Researcher: Which surface of the target does the binder cover?

Modeller: A mostly helical face of the Corticibacter populi acyl carrier protein, where greasy side chains sit beside acidic ones. Structures and outcomes here are computed, with each effect resting on a model's rating of the interface rather than a measurement.

Researcher: The target sequence is: MTHEQQIRLIAAETMGVPVSEVSDDTQITDWRHMTIINDETCIALQINISASDAAQCRTVGDYIALVRGKR

The starting nanobody, numbered sequentially, is: DVQLVESGGGSVQAGGSLRLSCAASGRTSSPRILAWFRQAPGKEREFVVAIHRLVGSPSYADSVKGRFTISVDNAKDTVYLQMNSLKPEDTAVYYCAARDIRGRSRGEWDYWGLGTQVTVSS

Modelled complex:
Amino acid sequence: MTHEQQIRLIAAETMGVPVSEVSDDTQITDWRHMTIINDETCIALQINISASDAAQCRTVGDYIALVRGKR
Amino acid sequence: DVQLVESGGGSVQAGGSLRLSCAASGRTSSPRILAWFRQAPGKEREFVVAIHRLVGSPSYADSVKGRFTISVDNAKDTVYLQMNSLKPEDTAVYYCAARDIRGRSRGEWDYWGLGTQVTVSS
Repeated sequence: MTHEQQIRLIAAETMGVPVSEVSDDTQITDWRHMTIINDETCIALQINISASDAAQCRTVGDYIALVRGKR
Repeated sequence: DVQLVESGGGSVQAGGSLRLSCAASGRTSSPRILAWFRQAPGKEREFVVAIHRLVGSPSYADSVKGRFTISVDNAKDTVYLQMNSLKPEDTAVYYCAARDIRGRSRGEWDYWGLGTQVTVSS
């Protein structure tokens, strides 16, 4: 499973939608969802992304790009 | 609330193996992030390994990397810690922990088991 696939699965489970419905344009409008997505992704990928950096993301695609930049 | 029950602890000679189990139960969905910690007498509790139950991406402490393997049985809501090439320094109480940060600060573990003793004789 690629890092992008892992992030999409975490996002889908957090937002309560099927992973097949998650695209780069999928919005993360609930700050609680963004907090959970970032925490679980950081643990799963063994990276550190601050809550403030994660909060700048509006979409799943924005978050994937942020994660790529931290590797 | 989630209950975590460890099992599989015991005594073994150095170089031996043990497999620990942690069964999660409760009225809500099982936690997605699970971990093992350990605490030796007179020492602070230390991180051993964490895993995301759905994506299966384990994160090991350097001291156990290559010797310990975590695995998940999602049908039983159980995680396992296979401990190989055991050393006397691995002697500790091993705790299962789970994380659910919905509304909580990052870095906290919300649920803990009571622990299982592992003793490695030289």

Is S57F+R102L+W109Y a stronger or weaker binder?

Modeller: Much weaker, as predicted. Binder S57 in CDR2 hydrogen-bonds to the backbone of target A44, which phenylalanine's side chain cannot do, and R102 in CDR3 rests on target I36. The mutant has no reliable pose, so its contacts are unknown.

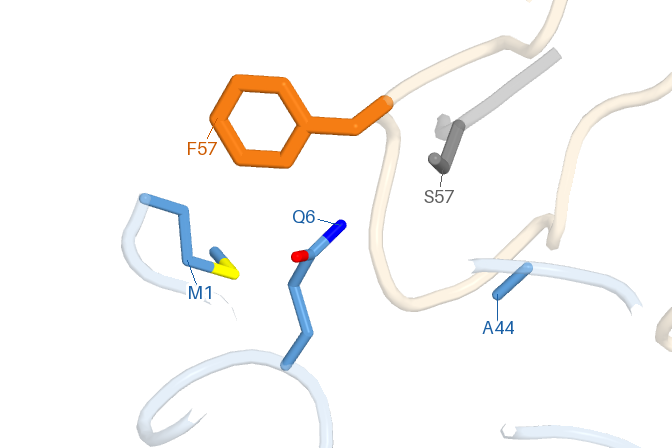
S57F near target M1, Q6 and A44, with the old side chain gray, the new orange and target residues blue. Only one of the repeated predictions is pictured each time, with dashes for its possible hydrogen bonds; the text goes by what most predictions agree on, which may be fewer bonds.

Researcher: Does S57F+R104F bind more tightly?

Modeller: No, far less tightly in the prediction. Binder R104 has no steady contact to lose. Suspicion falls on the shared S57F, though it is not isolated.

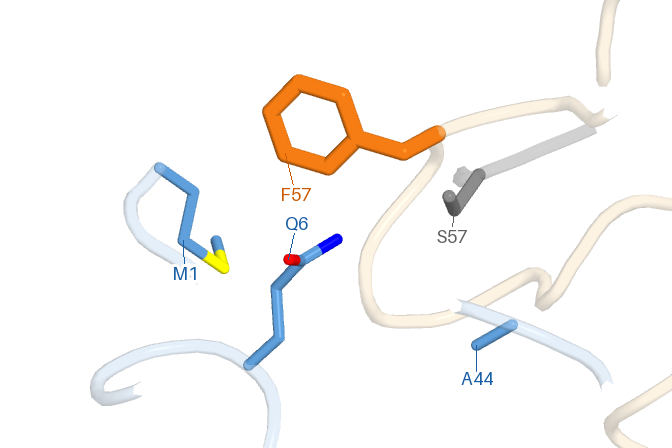
S57F beside target M1, Q6 and A44.

Researcher: Is H52T+S57F a gain, a loss or neutral?

Modeller: A large predicted loss, without a dependable pose. Binder H52 lies against target I10 and hydrogen-bonds to E40, so two CDR2 hydrogen bonds are disturbed together.

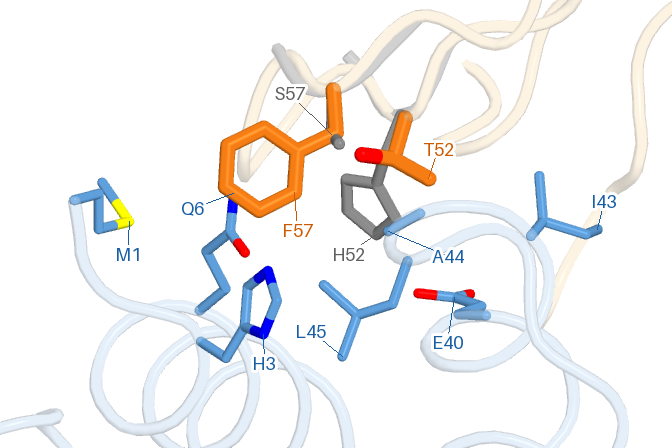
H52T+S57F overlaid on the earlier pose, near target Q6, E40, I43 and A44.

Researcher: How does R32S+S59A affect binding?

Modeller: Predicted binding decreases sharply. In CDR1, binder R32 forms a salt bridge with target E40 and a hydrogen bond with T14, while S59 bonds to target Q46. Serine lacks arginine's charge and reach, and alanine has no hydroxyl.

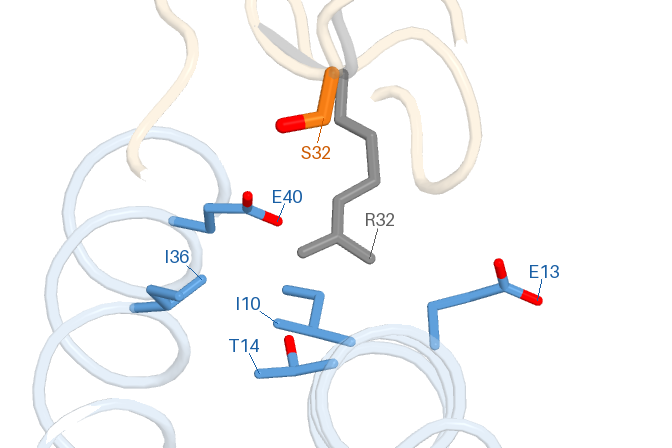
R32S overlaid on the earlier pose, near target E13, T14 and E40.

Researcher: Is R32F+P58A+R102L stronger or weaker?

Modeller: Far weaker, the model suggests. Phenylalanine puts an uncharged ring by target E13 and E40, plausibly a poor match. Binder P58 only grazes target Q46.

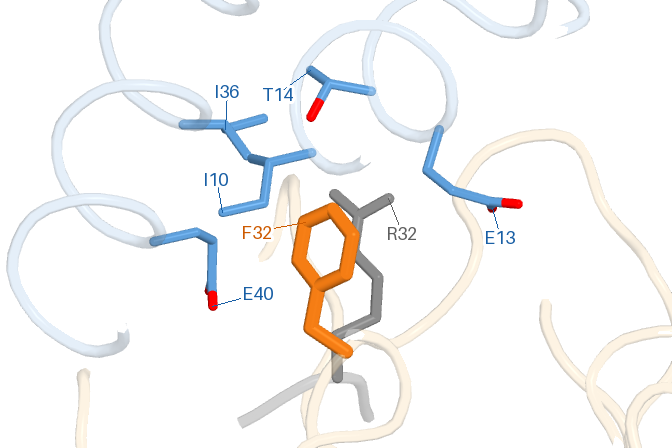
R32F near target E13, T14 and E40.

Researcher: Does H52N+P58T+I101R tighten binding?

Modeller: No, it is expected to be much looser. Binder I101 in CDR3 sits against target T35, I36 and D39. Arginine might pair with the aspartate, but no credible pose emerges to show it.

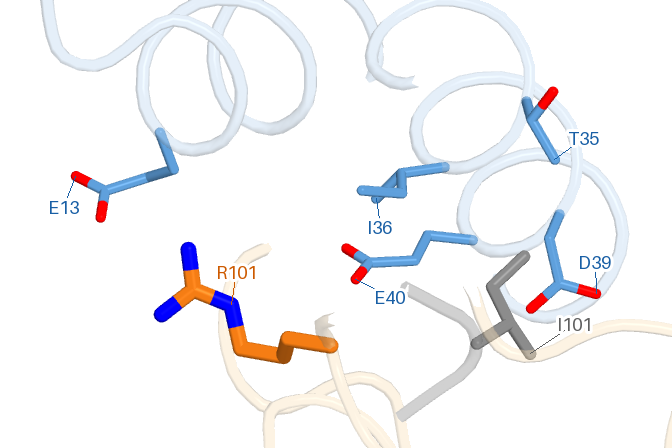
I101R overlaid on the earlier pose, near target T35, I36 and D39.

Researcher: How would you label L54F+G107D?

Modeller: A heavy computed loss. Binder L54 touches target E13, and G107 has no lasting contact. A bulkier ring or a stiffer, more acidic CDR3 could be responsible.

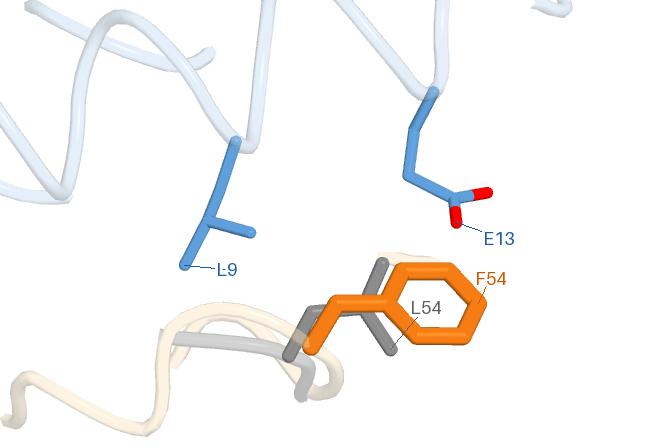
L54F near target L9 and E13.

Researcher: What is the effect of H52S+I101P+R102L?

Modeller: Predicted binding increases, and this becomes the working design. Binder S52 keeps the hydrogen bond to target E40, while P101 and L102 only brush target I36. The pose shifts, bringing binder I33 onto target D39, A50 onto I43 and L54 onto L9, while binder S59 leaves Q46. The gain may come from this reseating, with no single replacement to credit.

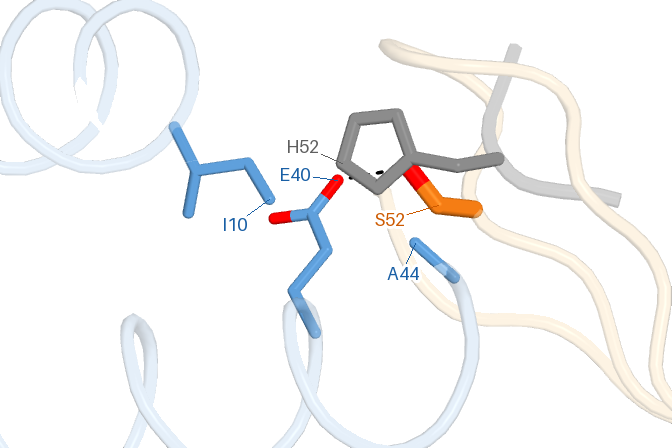
H52S near target I10, E40 and A44.

Researcher: Is I33V+I51P+G103S stronger or weaker than that?

Modeller: Much weaker in the model. Binder I33 spans target D39, E40 and I43, and valine is shorter. Proline at binder position 51 could also distort the strand entering CDR2.

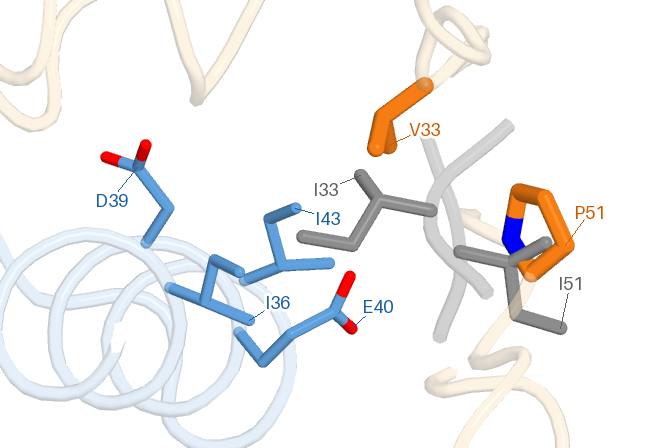
I33V+I51P near target D39, E40 and I43.

Researcher: Does A50F+P101R+G103S bind more tightly?

Modeller: No, far less tightly by prediction. Binder A50 fits against target I43, where a ring may not have room. P101R and G103S also change how CDR3 can bend.

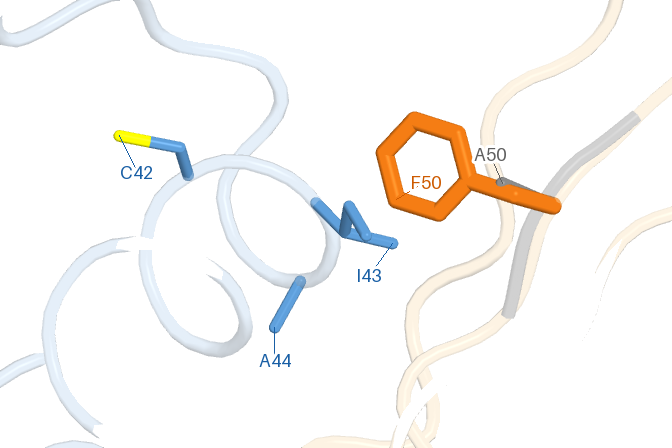
A50F overlaid on the earlier pose, near target C42, I43 and A44.

Researcher: Is I33W+L54N+G103A a gain or a loss?

Modeller: A large modelled loss. Tryptophan may crowd the site of binder I33, and asparagine gives up L54's greasy contact with target L9 and I10. The last three mutants all lack a trustworthy pose and all replace binder G103, so its flexibility may also matter.

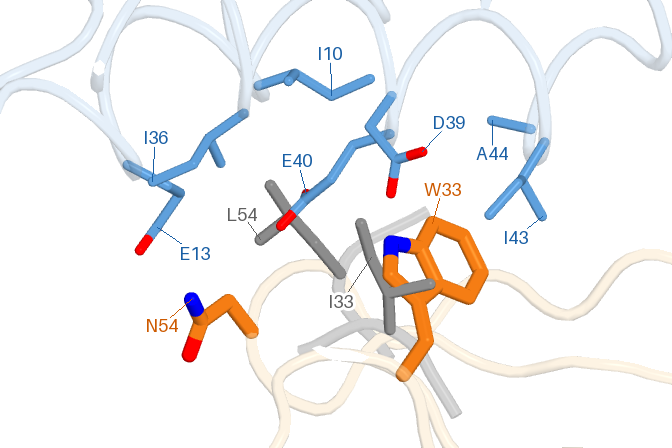
I33W+L54N near target I10, E13, E40 and I43.

Researcher: How does S52T+S57F+R104F change binding?

Modeller: Predicted binding increases greatly, making this the working design. Where binder S57 touched only target A44, F57 spreads over M1, Q6, L9, I10 and A44, a largely nonpolar patch suited to a ring. Binder T52 touches target E40 without the hydrogen bond, and F104 makes no steady contact. The pose moves again, and binder R32 trades its bond to target T14 for a salt bridge with E13. All three new residues appeared in mutants that fared badly, so their value seems to depend on the combination, perhaps including the altered CDR3.

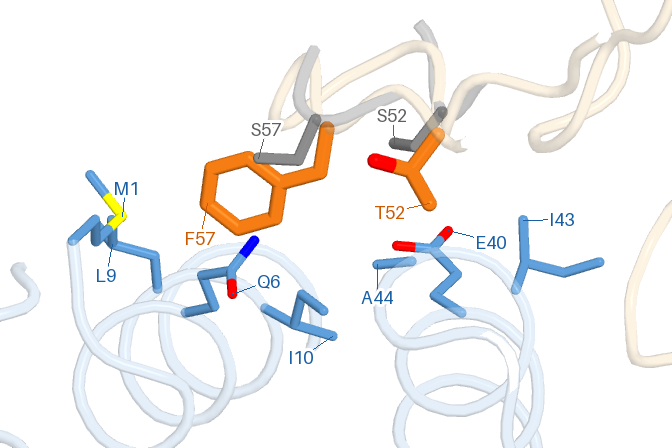
S52T+S57F, with both binders superimposed, near target M1, L9, I10, E40 and A44.

Researcher: Is S30T+L54M stronger or weaker?

Modeller: Stronger, as modelled, and both replacements carry forward. Binder M54 rests on target E13 as leucine did, and position 30 stays off the interface. Binder T52 now also reaches target I43, but the contacts do little to explain the gain.

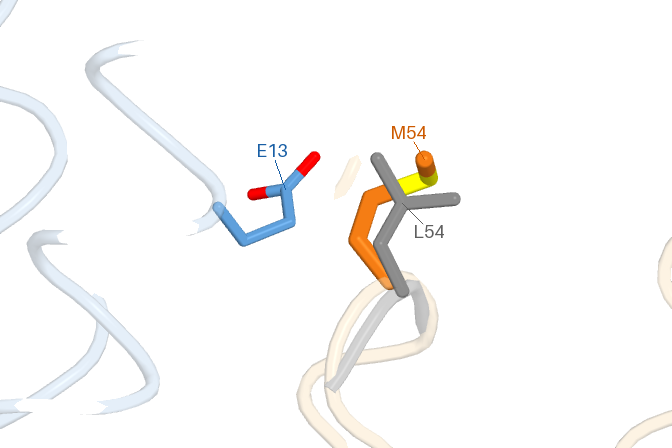
L54M beside target E13.

Researcher: Does P101Y+R106K+W109V bind more tightly?

Modeller: No, much less tightly in the prediction, with no settled pose. Binder P101 lies on target I36 and D39, and W109 on I43. Tyrosine removes proline's rigidity, and valine may be too short to stand in for tryptophan.

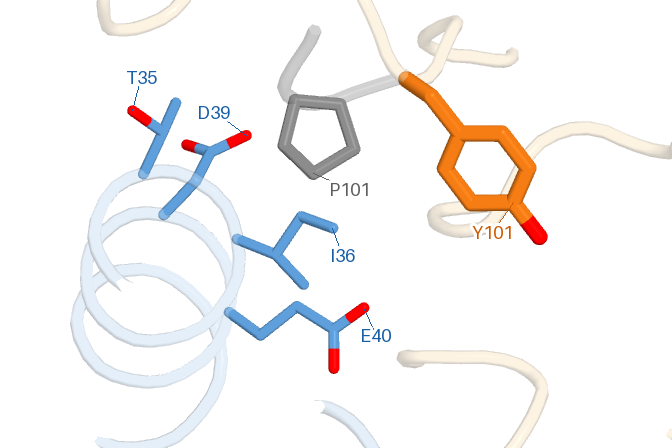
P101Y overlaid on the earlier pose, near target I36 and D39.

Researcher: How would you label T52H+F57A+W109Y?

Modeller: A large predicted loss, though a pose remains. Binder H52 regains its hydrogen bond to target E40, but A57 merely skims target Q6 and A44, and Y109 leaves I43. Binder R32 returns to target T14 and loses the E13 salt bridge. The restored hydrogen bonds apparently cannot make up for what is lost.

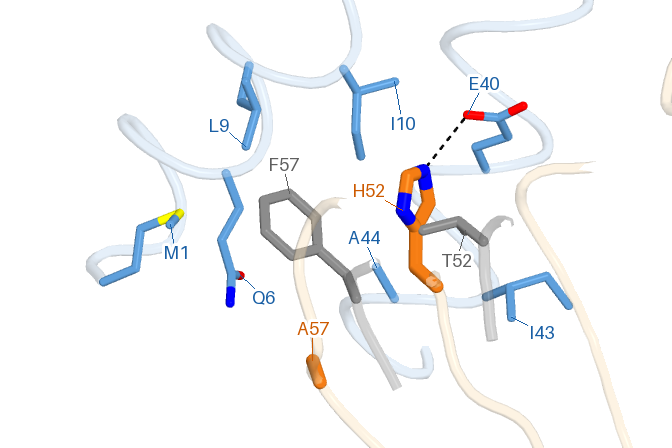
T52H+F57A near target Q6, I10, E40 and A44.

Researcher: What does V55T+R99Y do to binding?

Modeller: It decreases markedly in the model. Threonine brings a hydroxyl to where binder V55 meets target I10, and tyrosine cannot form binder R99's salt bridge with target D39. Either could account for it.

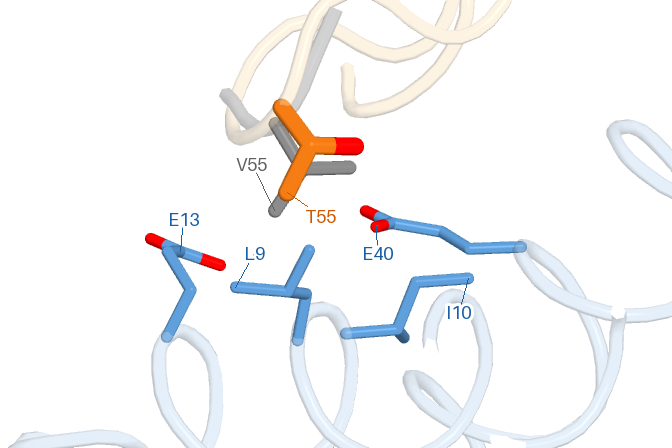
V55T overlaid on the earlier pose, near target I10 and E13.

Researcher: Is R99Q+P101T+L102I stronger or weaker?

Modeller: Far weaker, as computed. Glutamine also lacks the charge for target D39. Binder L102 lies against the target's own R32, T35 and I36, and two beta-branched residues may reshape this stretch of CDR3.

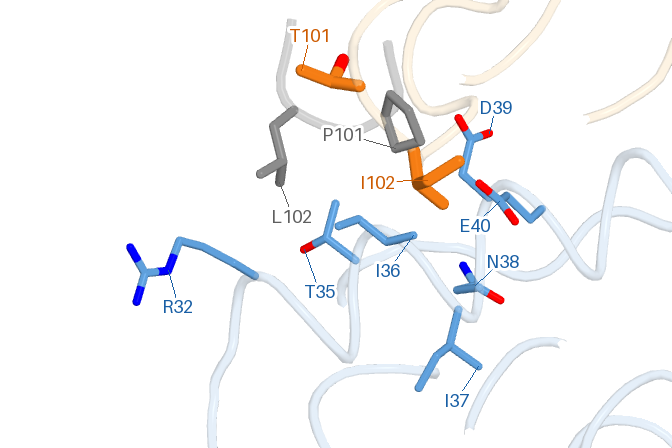
P101T+L102I overlaid on the earlier pose, near target T35, I36 and D39.

Researcher: Does R32K+S59E+L102A bind more tightly?

Modeller: No, it is predicted to bind far less tightly. Lysine may not bridge target E13 and E40 as arginine's broad tip does. Glutamate cannot donate binder S59's hydrogen bond to the backbone of target I43, and alanine trims L102's contact. With no reliable pose, these remain inferences.

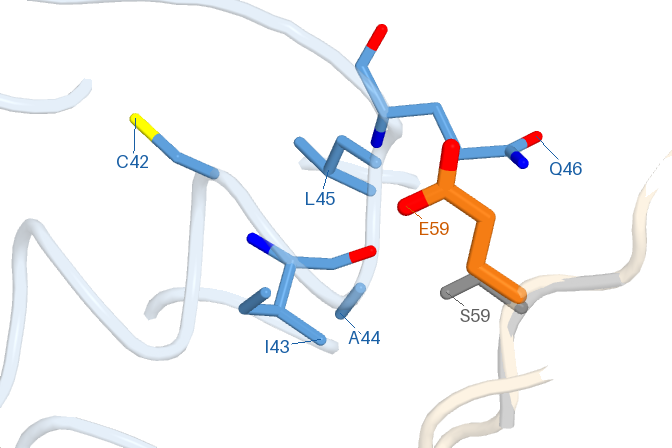
S59E overlaid on the earlier pose, near target I43 and Q46.

Researcher: Which design is best overall?

Modeller: The one carrying S30T+H52T+L54M+S57F+I101P+R102L+R104F, predicted to bind far better than the start, with a confidently modelled interface.

Its sequence is: DVQLVESGGGSVQAGGSLRLSCAASGRTSTPRILAWFRQAPGKEREFVVAITRMVGFPSYADSVKGRFTISVDNAKDTVYLQMNSLKPEDTAVYYCAARDPLGFSRGEWDYWGLGTQVTVSS

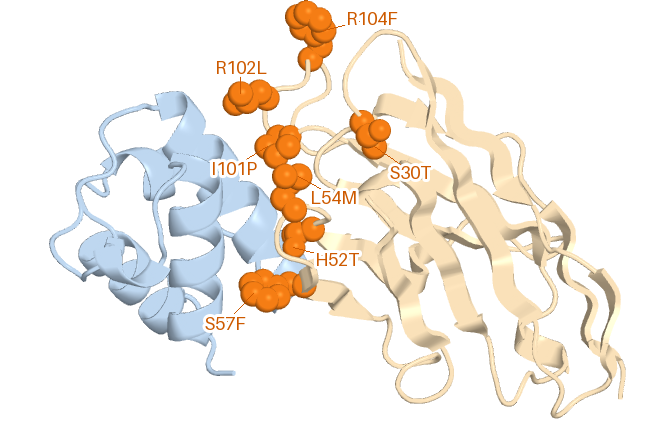
The final complex, target pale blue and binder pale orange, with side chains that differ from the start as orange spheres.

Researcher: What does this target want from a binder?

Modeller: The predictions favor arginines facing its acids, with binder R32 between target E13 and E40, and binder R99 at target D39. Around them they favor nonpolar cover: binder F57 and V55 around target I10, I33 and W109 on target I43, and P101 and L102 on target I36. Small hydroxyl-bearing residues suit binder positions 52 and 59, and flexible methionine suits 54.

They disfavor mutants that replace either arginine, add bulk at binder positions 33, 50 or 101, or shrink F57 and W109 once these are seated. Replacements always come in groups, so these preferences are inferred, and even the ring at 57 is favored only in suitable surroundings.